A binder for this site on methylated-DNA--[protein]-cysteine S-methyltransferase, from Gammaproteobacteria incertae sedis, faced a chemically mixed surface. Its helices and loops set nonpolar side chains beside acidic and basic groups, so that covering the former risked stripping water from the latter. Every structure and binding outcome described here came from computation rather than experiment.

The target sequence was: MSAHSNYQAIIASPLGPLGIVSRNEALCRIDFLPEDTALSPPADAAARRAAAQLRRYFGEPGWSFSLPLRPAGTPFQQSVWRQLQQIPAGQTRSYGHIARALDSGPRAVGNACRANPLPIVIPCHRVVAANGPGGYAGRTEGRNMEIKRWLLAHEGIAP

The starting design, an 85-residue minibinder, was: MPRFRVVYELPSGGRVTLRSDPAFDDDPDAASLAARLRDRRTGREYWFYVYRDPDRPDDPDEFRLNVLTRRRGRYRRSEYRIRAR

The predicted pose of the binder on its target:
């Protein structure tokens, strides 16, 4: 769900401009923005820290994020997102693997992954179907699947 | 006027020029740039990312360049140390 947002930073990335929303010293949301969006420097310390670490990640695919996060979501969504954060760069897990860890089903895990407000930092791209990458931020092909394939390739995983 | 400029020569003979973003000219720790290109001769796609070398924080002219390429569904990643002047 997109909001009318006042981004605290808009930074360049290989995936186009990224909008960073921070509040109360924590990172709340990352949005993929249109290619022609004007960049803007971080307006607060949380956005500055997030921007710096995202730049490190795009340079060093093995970078582990260390940022205060405040993604809005249900307790179940939060539990899925915590599981995602345990997946190291360069590795993947299946939806079924995550589901078993939470005594849940793969469809519920997939829904929580699609609801992830902090892509890249909470690495929903590292959850894949048993026979391929599966969906990303939705079920359709196109831009979202391109982002997932790019992130996996950046991390050295053949998409 | 851009703070720095990086020129990358494609294997096919074309050139890509990467320039710093003026919005970040006053923040040397934030200097980075990104570009995307499709080489029409080969069909190869390129994603470029230039950023300050974290191992050389005292040298403002030391950068790294990441290049991710894709052709026929296959990806390759390369990294280079570069000087932007």
């Amino acid at each position: 769900m997109s909001a009318h947002s006042n981004y605290q930073a808009i930074i360049a990335s290989p995936l186009g401009p990224l909008g960073i929303v921070s509040r109360n010293e924590a990172l709340c949301r990352i949005d993929f923005l249109p290619e022609d969006t004007a960049l803007s420097p971080p307006a607060d310390a949380a956005a500055r820290r997030a921007a710096a670490q995202l730049r490190r990640y795009f340079g060093e695919p093995g970078w582990s994020f260390s940022l205060p996060l405040r993604p809005a979501g249900t307790p179940f969504q939060q539990s899925v997102w915590r599981q995602l954060q345990q997946i190291p760069a360069g590795q993947t897990r299946s939806y079924g693997h995550i589901a078993r860890a939470l005594d849940s089903g793969p469809r519920a895990v997939g829904n929580a992954c699609r609801a992830n407000p902090l892509p890249i930092v909470i690495p929903c791209h590292r959850v894949v179907a048993a026979n391929g990458p599966g969906g990303y931020a939705g079920r359709t092909e196109g831009r979202n699947m391109e982002i997932k394939r790019w992130l996996l390739a950046h991390e050295g995983i053949a998409p | 006027m851009p703070r720095f400029r990086v020129v990358y020569e494609l294997p096919s003979g074309g050139r890509v020029t990467l320039r710093s973003d003026p919005a970040f000219d006053d923040d040397p720790d934030a200097a980075s740039l990104a570009a995307r290109l499709r080489d029409r001769r080969t069909g190869r796609e390129y994603w470029f990312y230039v950023y300050r070398d974290p191992d050389r924080p005292d040298d403002p002219d030391e950068f790294r360049l990441n290049v991710l390429t894709r052709r026929r569904g296959r990806y390759r990643r390369s990294e280079y140390r570069i000087r932007a002047r």

The starting design met the target through strands 3 to 6 and adjoining loops. Each trial was compared with the baseline, the best design up to that point.

The first trial combined Phe24Asp, in a loop, with Trp47Phe, on strand 4, and relative to the baseline it was predicted to bind worse. The binder's Phe24 had rested against target Leu39, Ser40 and Pro41, whereas aspartate found no lasting partner. Phe47 still covered target Pro14 and Trp150. The lost loop packing was a plausible cause, although binder Arg36 also lost its salt bridge to target Glu146.

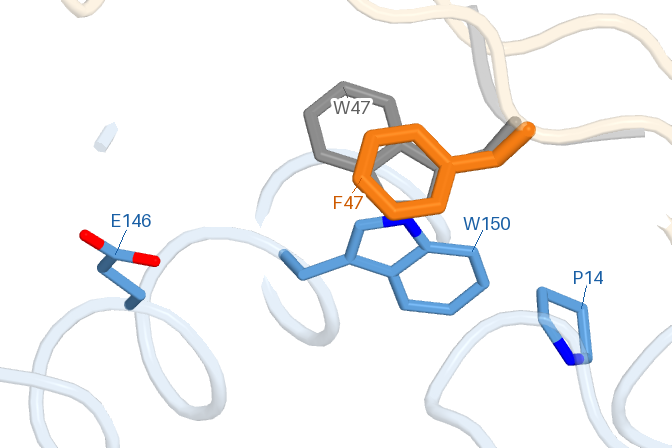
Trp47Phe is shown with target Pro14, Glu146 and Trp150, with the old side chain gray, the new one orange and target residues blue. Dashes in these pictures mark polar contacts in a single prediction; the text counts only contacts that most of the models share.

Following Glu79Arg, on strand 6, the binder was predicted to bind more strongly. The glutamate had only grazed target Gly59, but arginine formed a salt bridge with target Glu60, which binder Tyr51 and Arg64 also engaged. Reversing the charge apparently suited this acidic loop, and the variant became the baseline.

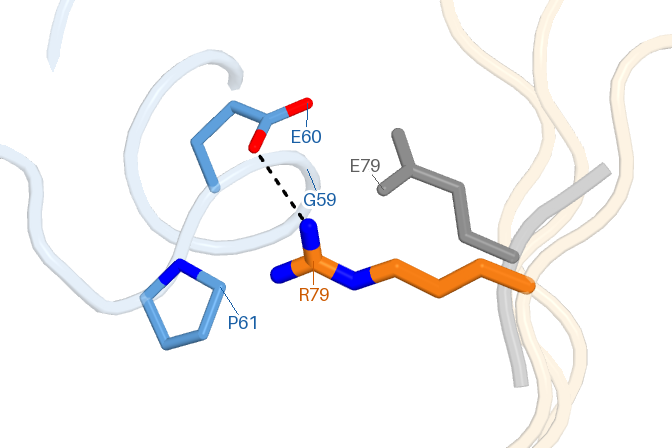
Glu79Arg is shown with target Gly59, Glu60 and Pro61.

For this binder, Glu45Arg on strand 4 with Leu68Thr on strand 5 helped predicted binding. Glu45 had lacked a stable contact, whereas arginine paired with target Glu146. Thr68 merely brushed target Trp150, giving up the leucine's packing against Trp150 and Ala153. The new ion pair was the likelier benefit, though neither substitution was isolated. Both were carried forward.

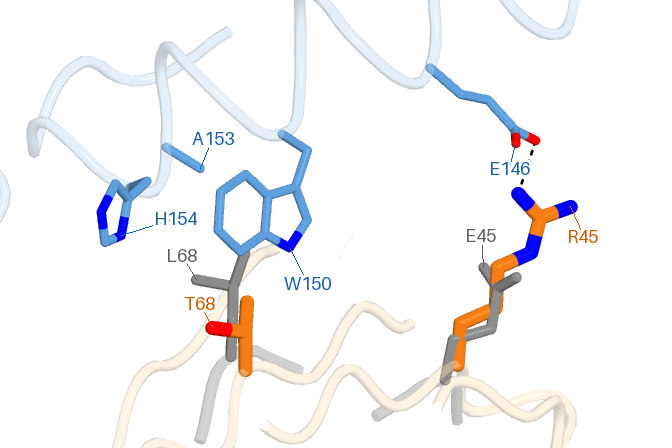
Leu68Thr and Glu45Arg are shown with target Glu146, Trp150, Ala153 and His154.

With Ala23Ser, Tyr49Phe and Thr68Tyr, the design was computed to bind far worse than the baseline. Loop position 23 remained peripheral, and Phe49, on strand 4, exchanged contact with target Ser13 for Arg55. Tyr68 lay against target Trp150 and hydrogen-bonded to His154, but binder Asn66, Tyr75 and Arg77 each lost a contact. The larger ring may have displaced its neighbours.

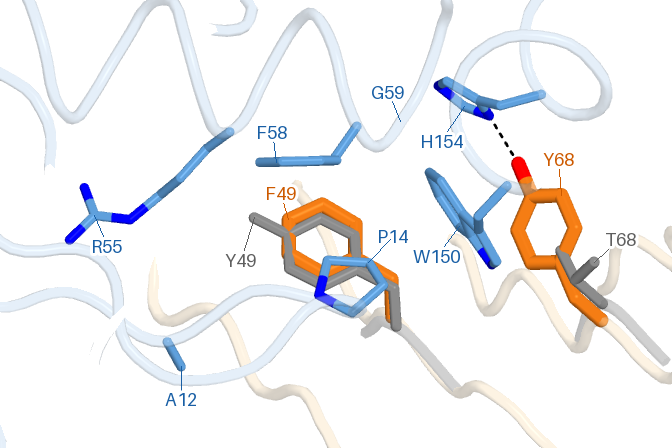
Tyr49Phe and Thr68Tyr are shown with target residues including Pro14, Phe58, Trp150 and His154.

After Phe24Trp, Tyr49Trp and Arg77Val, the binder was expected to bind more weakly. Trp24 did not retain the phenylalanine's loop packing, and Val77, on strand 6, lost the arginine's hydrogen bond to the backbone of target His154. Trp49 gained a hydrogen bond to the backbone of target Arg55, but binder Arg36 and Trp47 left target Pro14. The individual contributions could not be separated.

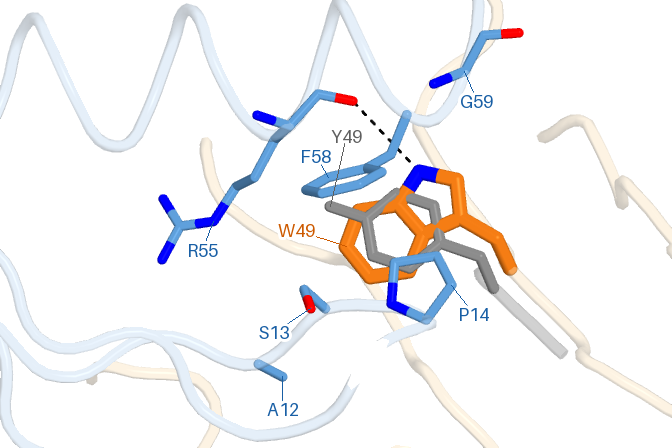
Tyr49Trp is shown with target Ala12, Ser13, Pro14, Arg55, Phe58 and Gly59.

Trp47Tyr alone was computed to be roughly binding-neutral. Tyrosine preserved the packing against target Pro14 and Trp150 and added a hydrogen bond to Glu146. That bond may only have offset the smaller ring or the cost of shedding water. The baseline was unchanged.

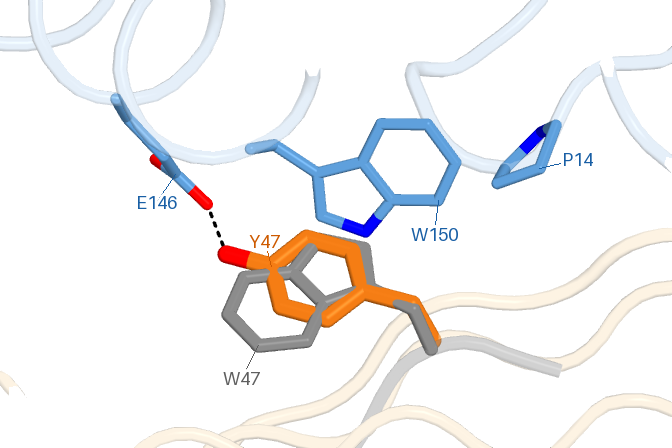
Trp47Tyr is shown with target Pro14, Glu146 and Trp150.

Relative to the baseline, the variant carrying Phe24Gln and Arg79Pro was predicted to bind far worse. It could not be placed reliably on the target, so its contacts were unknown. The substitutions removed both the ring beside target Leu39 and Pro41 and the charge paired with Glu60, and proline may also have distorted strand 6.

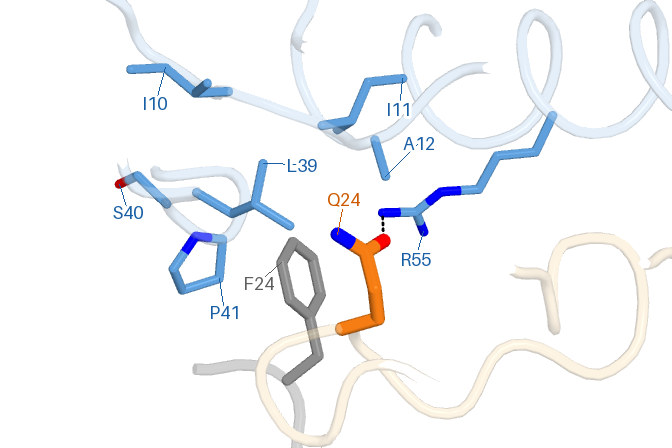
Phe24Gln is shown with target residues including Ile11, Leu39, Ser40 and Pro41.

Following Tyr49Phe alone, the binder was predicted to bind about as strongly as before. The ring stayed against target Pro14, Phe58 and Gly59, trading Ser13 for Arg55, so the hydroxyl appeared dispensable. The baseline was retained, and suspicion for the fourth trial's decline shifted toward its other substitutions, particularly Thr68Tyr.

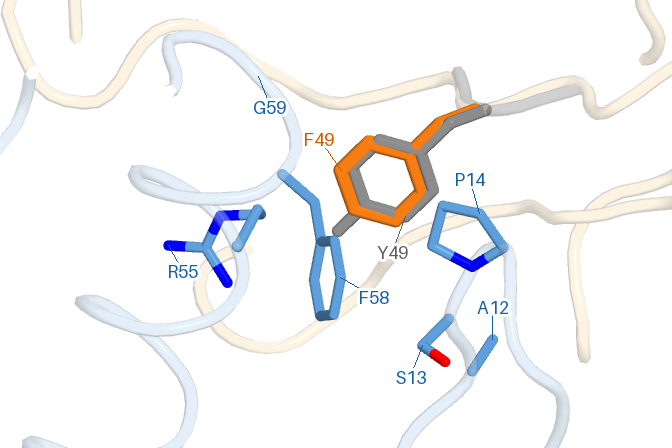
Tyr49Phe is shown with target Ala12, Ser13, Pro14, Arg55, Phe58 and Gly59.

Together, Tyr49Met and Arg79Glu greatly hindered modelled binding. Methionine reached target Pro14, Arg55 and Phe58 but no longer Ser13 or Gly59, while glutamate forfeited the salt bridge to Glu60. Binder Asn66 also lost its hydrogen bonds to the backbone of target Phe58 and Gly59. Undoing the earlier charge reversal probably contributed, leaving the effect of methionine unresolved.

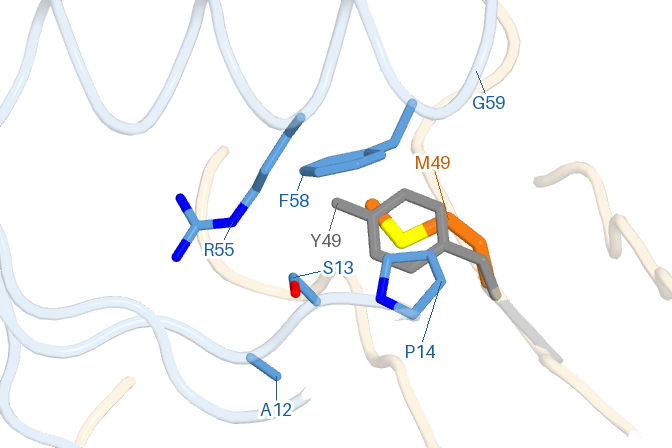
Tyr49Met is shown with target Ala12, Ser13, Pro14, Arg55, Phe58 and Gly59.

Compared with the baseline, the design with Ala34Tyr, on strand 3, was predicted to bind far worse. Alanine had fitted against target Ala12 and Ser13. Tyrosine kept these contacts, reached Gly16 and hydrogen-bonded to Glu35, yet binder Arg36 and Trp47 lost target Pro14, and binder Asp21 lost target Leu39. Its bulk seemed to wedge the surfaces apart.

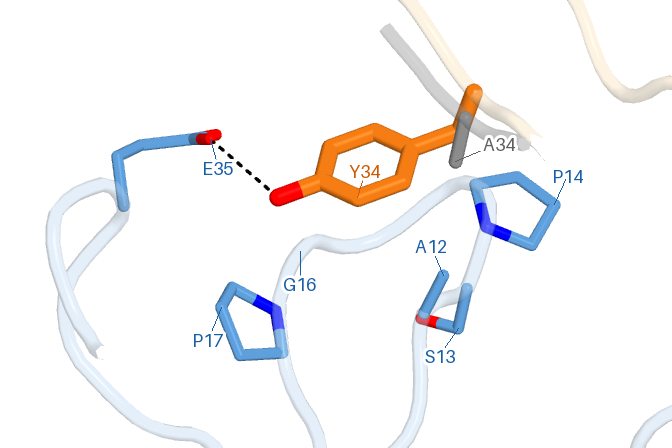
Ala34Tyr is shown with target residues including Ala12, Ser13, Gly16 and Glu35.

With Ala34Gln, the binder was expected to bind much more weakly. Glutamine met the same target residues as alanine, while binder Asp27 lost a salt bridge to target Arg48. These modest changes hardly explained so large a decline, but alongside the tyrosine result they suggested little room at position 34.

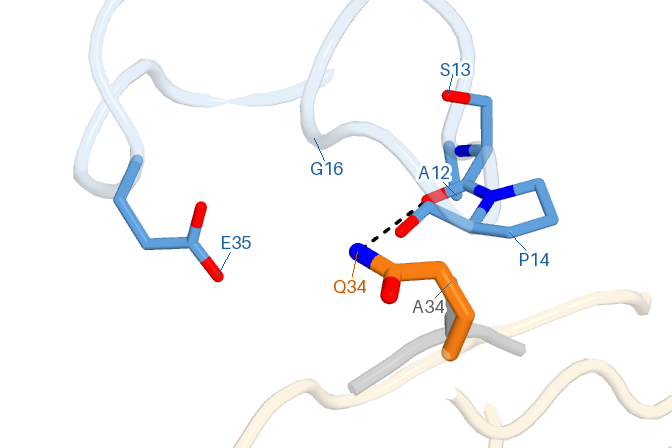
Ala34Gln is shown with target Ala12, Ser13, Pro14, Gly16 and Glu35.

The combination of Ala23Ile, Tyr51Leu and Thr68Phe severely hindered predicted binding. Ile23 settled against target Pro41, with a hydrogen bond from its backbone to Arg48, but binder Phe24 lost Pro41. On strand 4, Leu51 still touched target Gly59 but lacked the hydroxyl that had bonded to its backbone. Phe68 leaned on target His154. Either the missing bond or the added bulk could have been responsible.

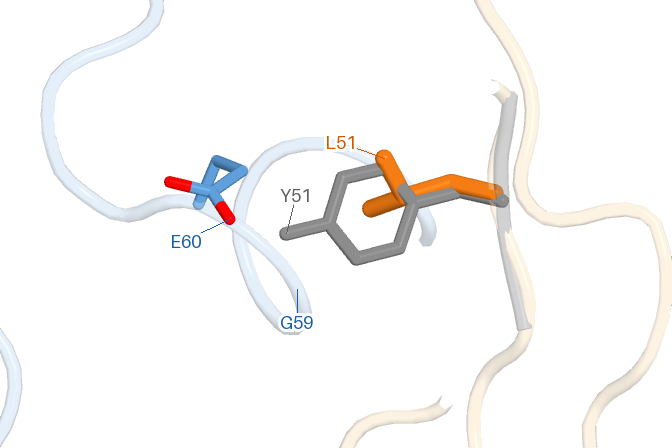
Tyr51Leu is shown with target Gly59 and Glu60, with the old binder laid onto the new pose.

Relative to the baseline, the design combining Leu33Ala, Trp47Tyr and Tyr49Phe was predicted to bind better. Position 33, on strand 3, had no persistent target contact before or after. Tyr47 again bonded to target Glu146 and Phe49 again reached Arg55, while binder Phe24 gained target Ile11. Since each aromatic substitution had been neutral alone, the gain may have arisen from their combination or indirectly from Leu33Ala. All three entered the baseline.

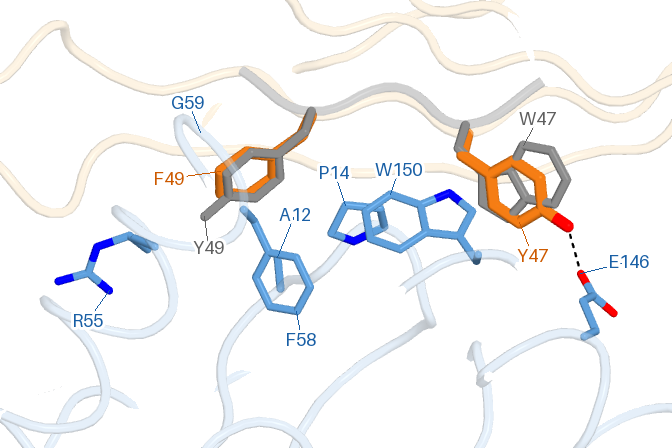
Tyr49Phe and Trp47Tyr are shown with target residues including Pro14, Arg55, Phe58, Glu146 and Trp150.

Following Phe24Lys, Asp27Gln and Tyr75Val, the binder was computed to bind far more weakly. Lys24 retained only target Leu39 from the phenylalanine's patch, and loop position 27 remained marginal. On strand 6, Tyr75 had spanned target Arg149, Trp150, Ala153 and Pro159, whereas valine reached only Ala153. Losing both broad aromatic surfaces was the likely cost.

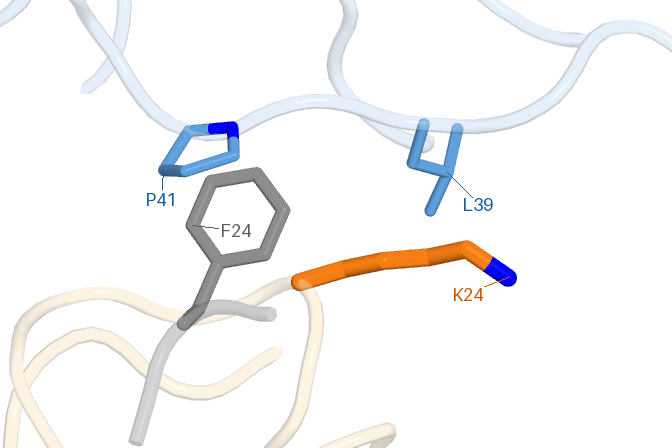
Phe24Lys is shown with target Leu39 and Pro41, with the old binder laid onto the new pose.

For this binder, Arg36Gly, on strand 3, hindered predicted binding. The arginine had lain along target Leu15, hydrogen-bonded to its backbone and formed a salt bridge with Glu35. Glycine scarcely met Pro14 and Glu35. The decline presumably reflected these lost interactions, perhaps compounded by a more flexible strand.

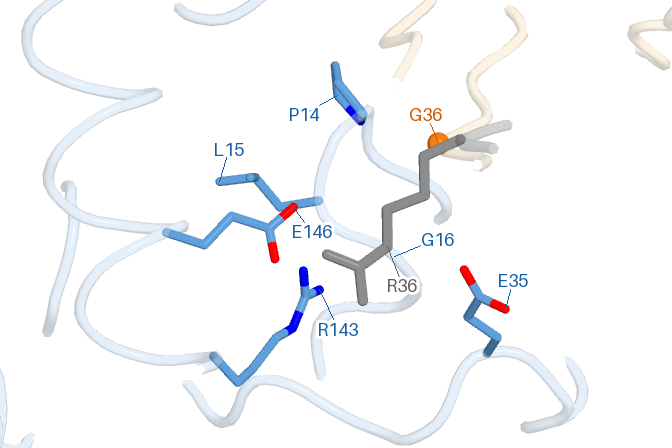
Arg36Gly is shown with target residues including Pro14, Leu15, Glu35 and Glu146.

With Ala34Ile and Arg79His, the design was expected to bind far worse than the baseline, and no dependable model of the complex emerged. Isoleucine enlarged the side chain facing target Ala12 and Ser13. Histidine, shorter and mostly uncharged, was a poor replacement for an arginine that had engaged target Glu60 and the Gly59 backbone. Either could have accounted for the result.

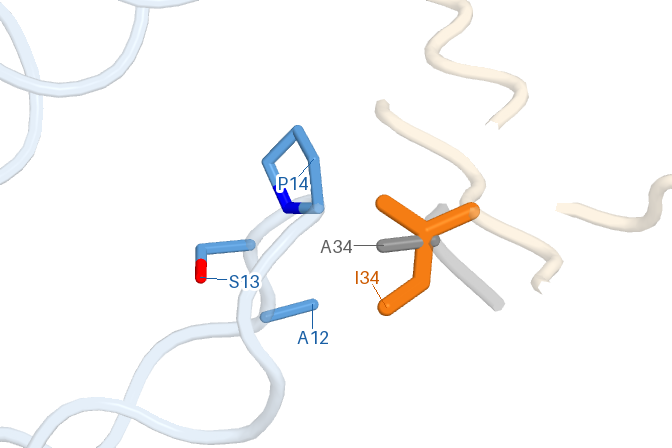
Ala34Ile is shown with target Ala12, Ser13 and Pro14.

After Arg45Leu and Arg77Asn, the binder was predicted to bind much more weakly, and its placement on the target was uncertain. Leucine could not reproduce the salt bridge to target Glu146, and asparagine may have been too short to reach the His154 backbone as Arg77 had. Their separate effects remained unknown.

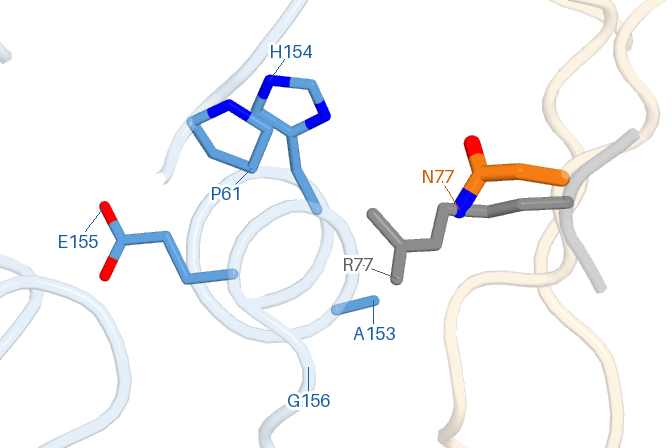
Arg77Asn is shown with target Pro61, Ala153, His154, Glu155 and Gly156, with the variant laid onto the earlier design's pose.

The best design overall was that of the thirteenth trial, carrying Leu33Ala, Glu45Arg, Trp47Tyr, Tyr49Phe, Leu68Thr and Glu79Arg. It had a confidently modelled interface and was predicted to bind far better than the starting design.

Its sequence was: MPRFRVVYELPSGGRVTLRSDPAFDDDPDAASAAARLRDRRTGRRYYFFVYRDPDRPDDPDEFRLNVTTRRRGRYRRSRYRIRAR

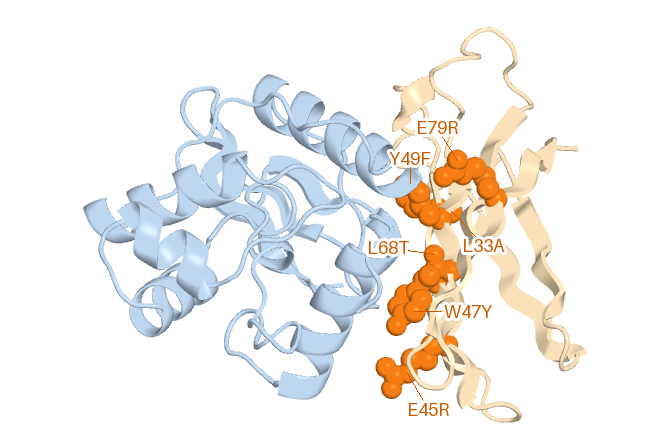
The whole final complex is shown with the target pale blue, the binder pale orange and the side chains that differ from the start as orange spheres.

The predictions favored an aromatic interface bordered by arginines. The binder's Tyr47 and Phe49 covered target Pro14, Trp150 and Phe58, with tryptophan tolerated at 47 and tyrosine at 49. Binder Phe24 occupied the patch around target Leu39 and Pro41, and binder Tyr75 spanned the surface around target Ala153. Arginines at binder positions 36, 45 and 79 matched target Glu35, Glu146 and Glu60, respectively, while binder Tyr51, Asn66 and Arg77 supplied hydrogen bonds to the target backbone.

The predictions disfavored enlarging binder Ala34, removing Arg36 and placing an acid at 79. On less direct evidence from combined substitutions, they also argued against aromatic rings at 68 and against replacing Phe24, Arg45, Tyr51, Tyr75 or Arg77. They favored side chains sized to preserve their neighbours' contacts over larger ones that added contacts of their own.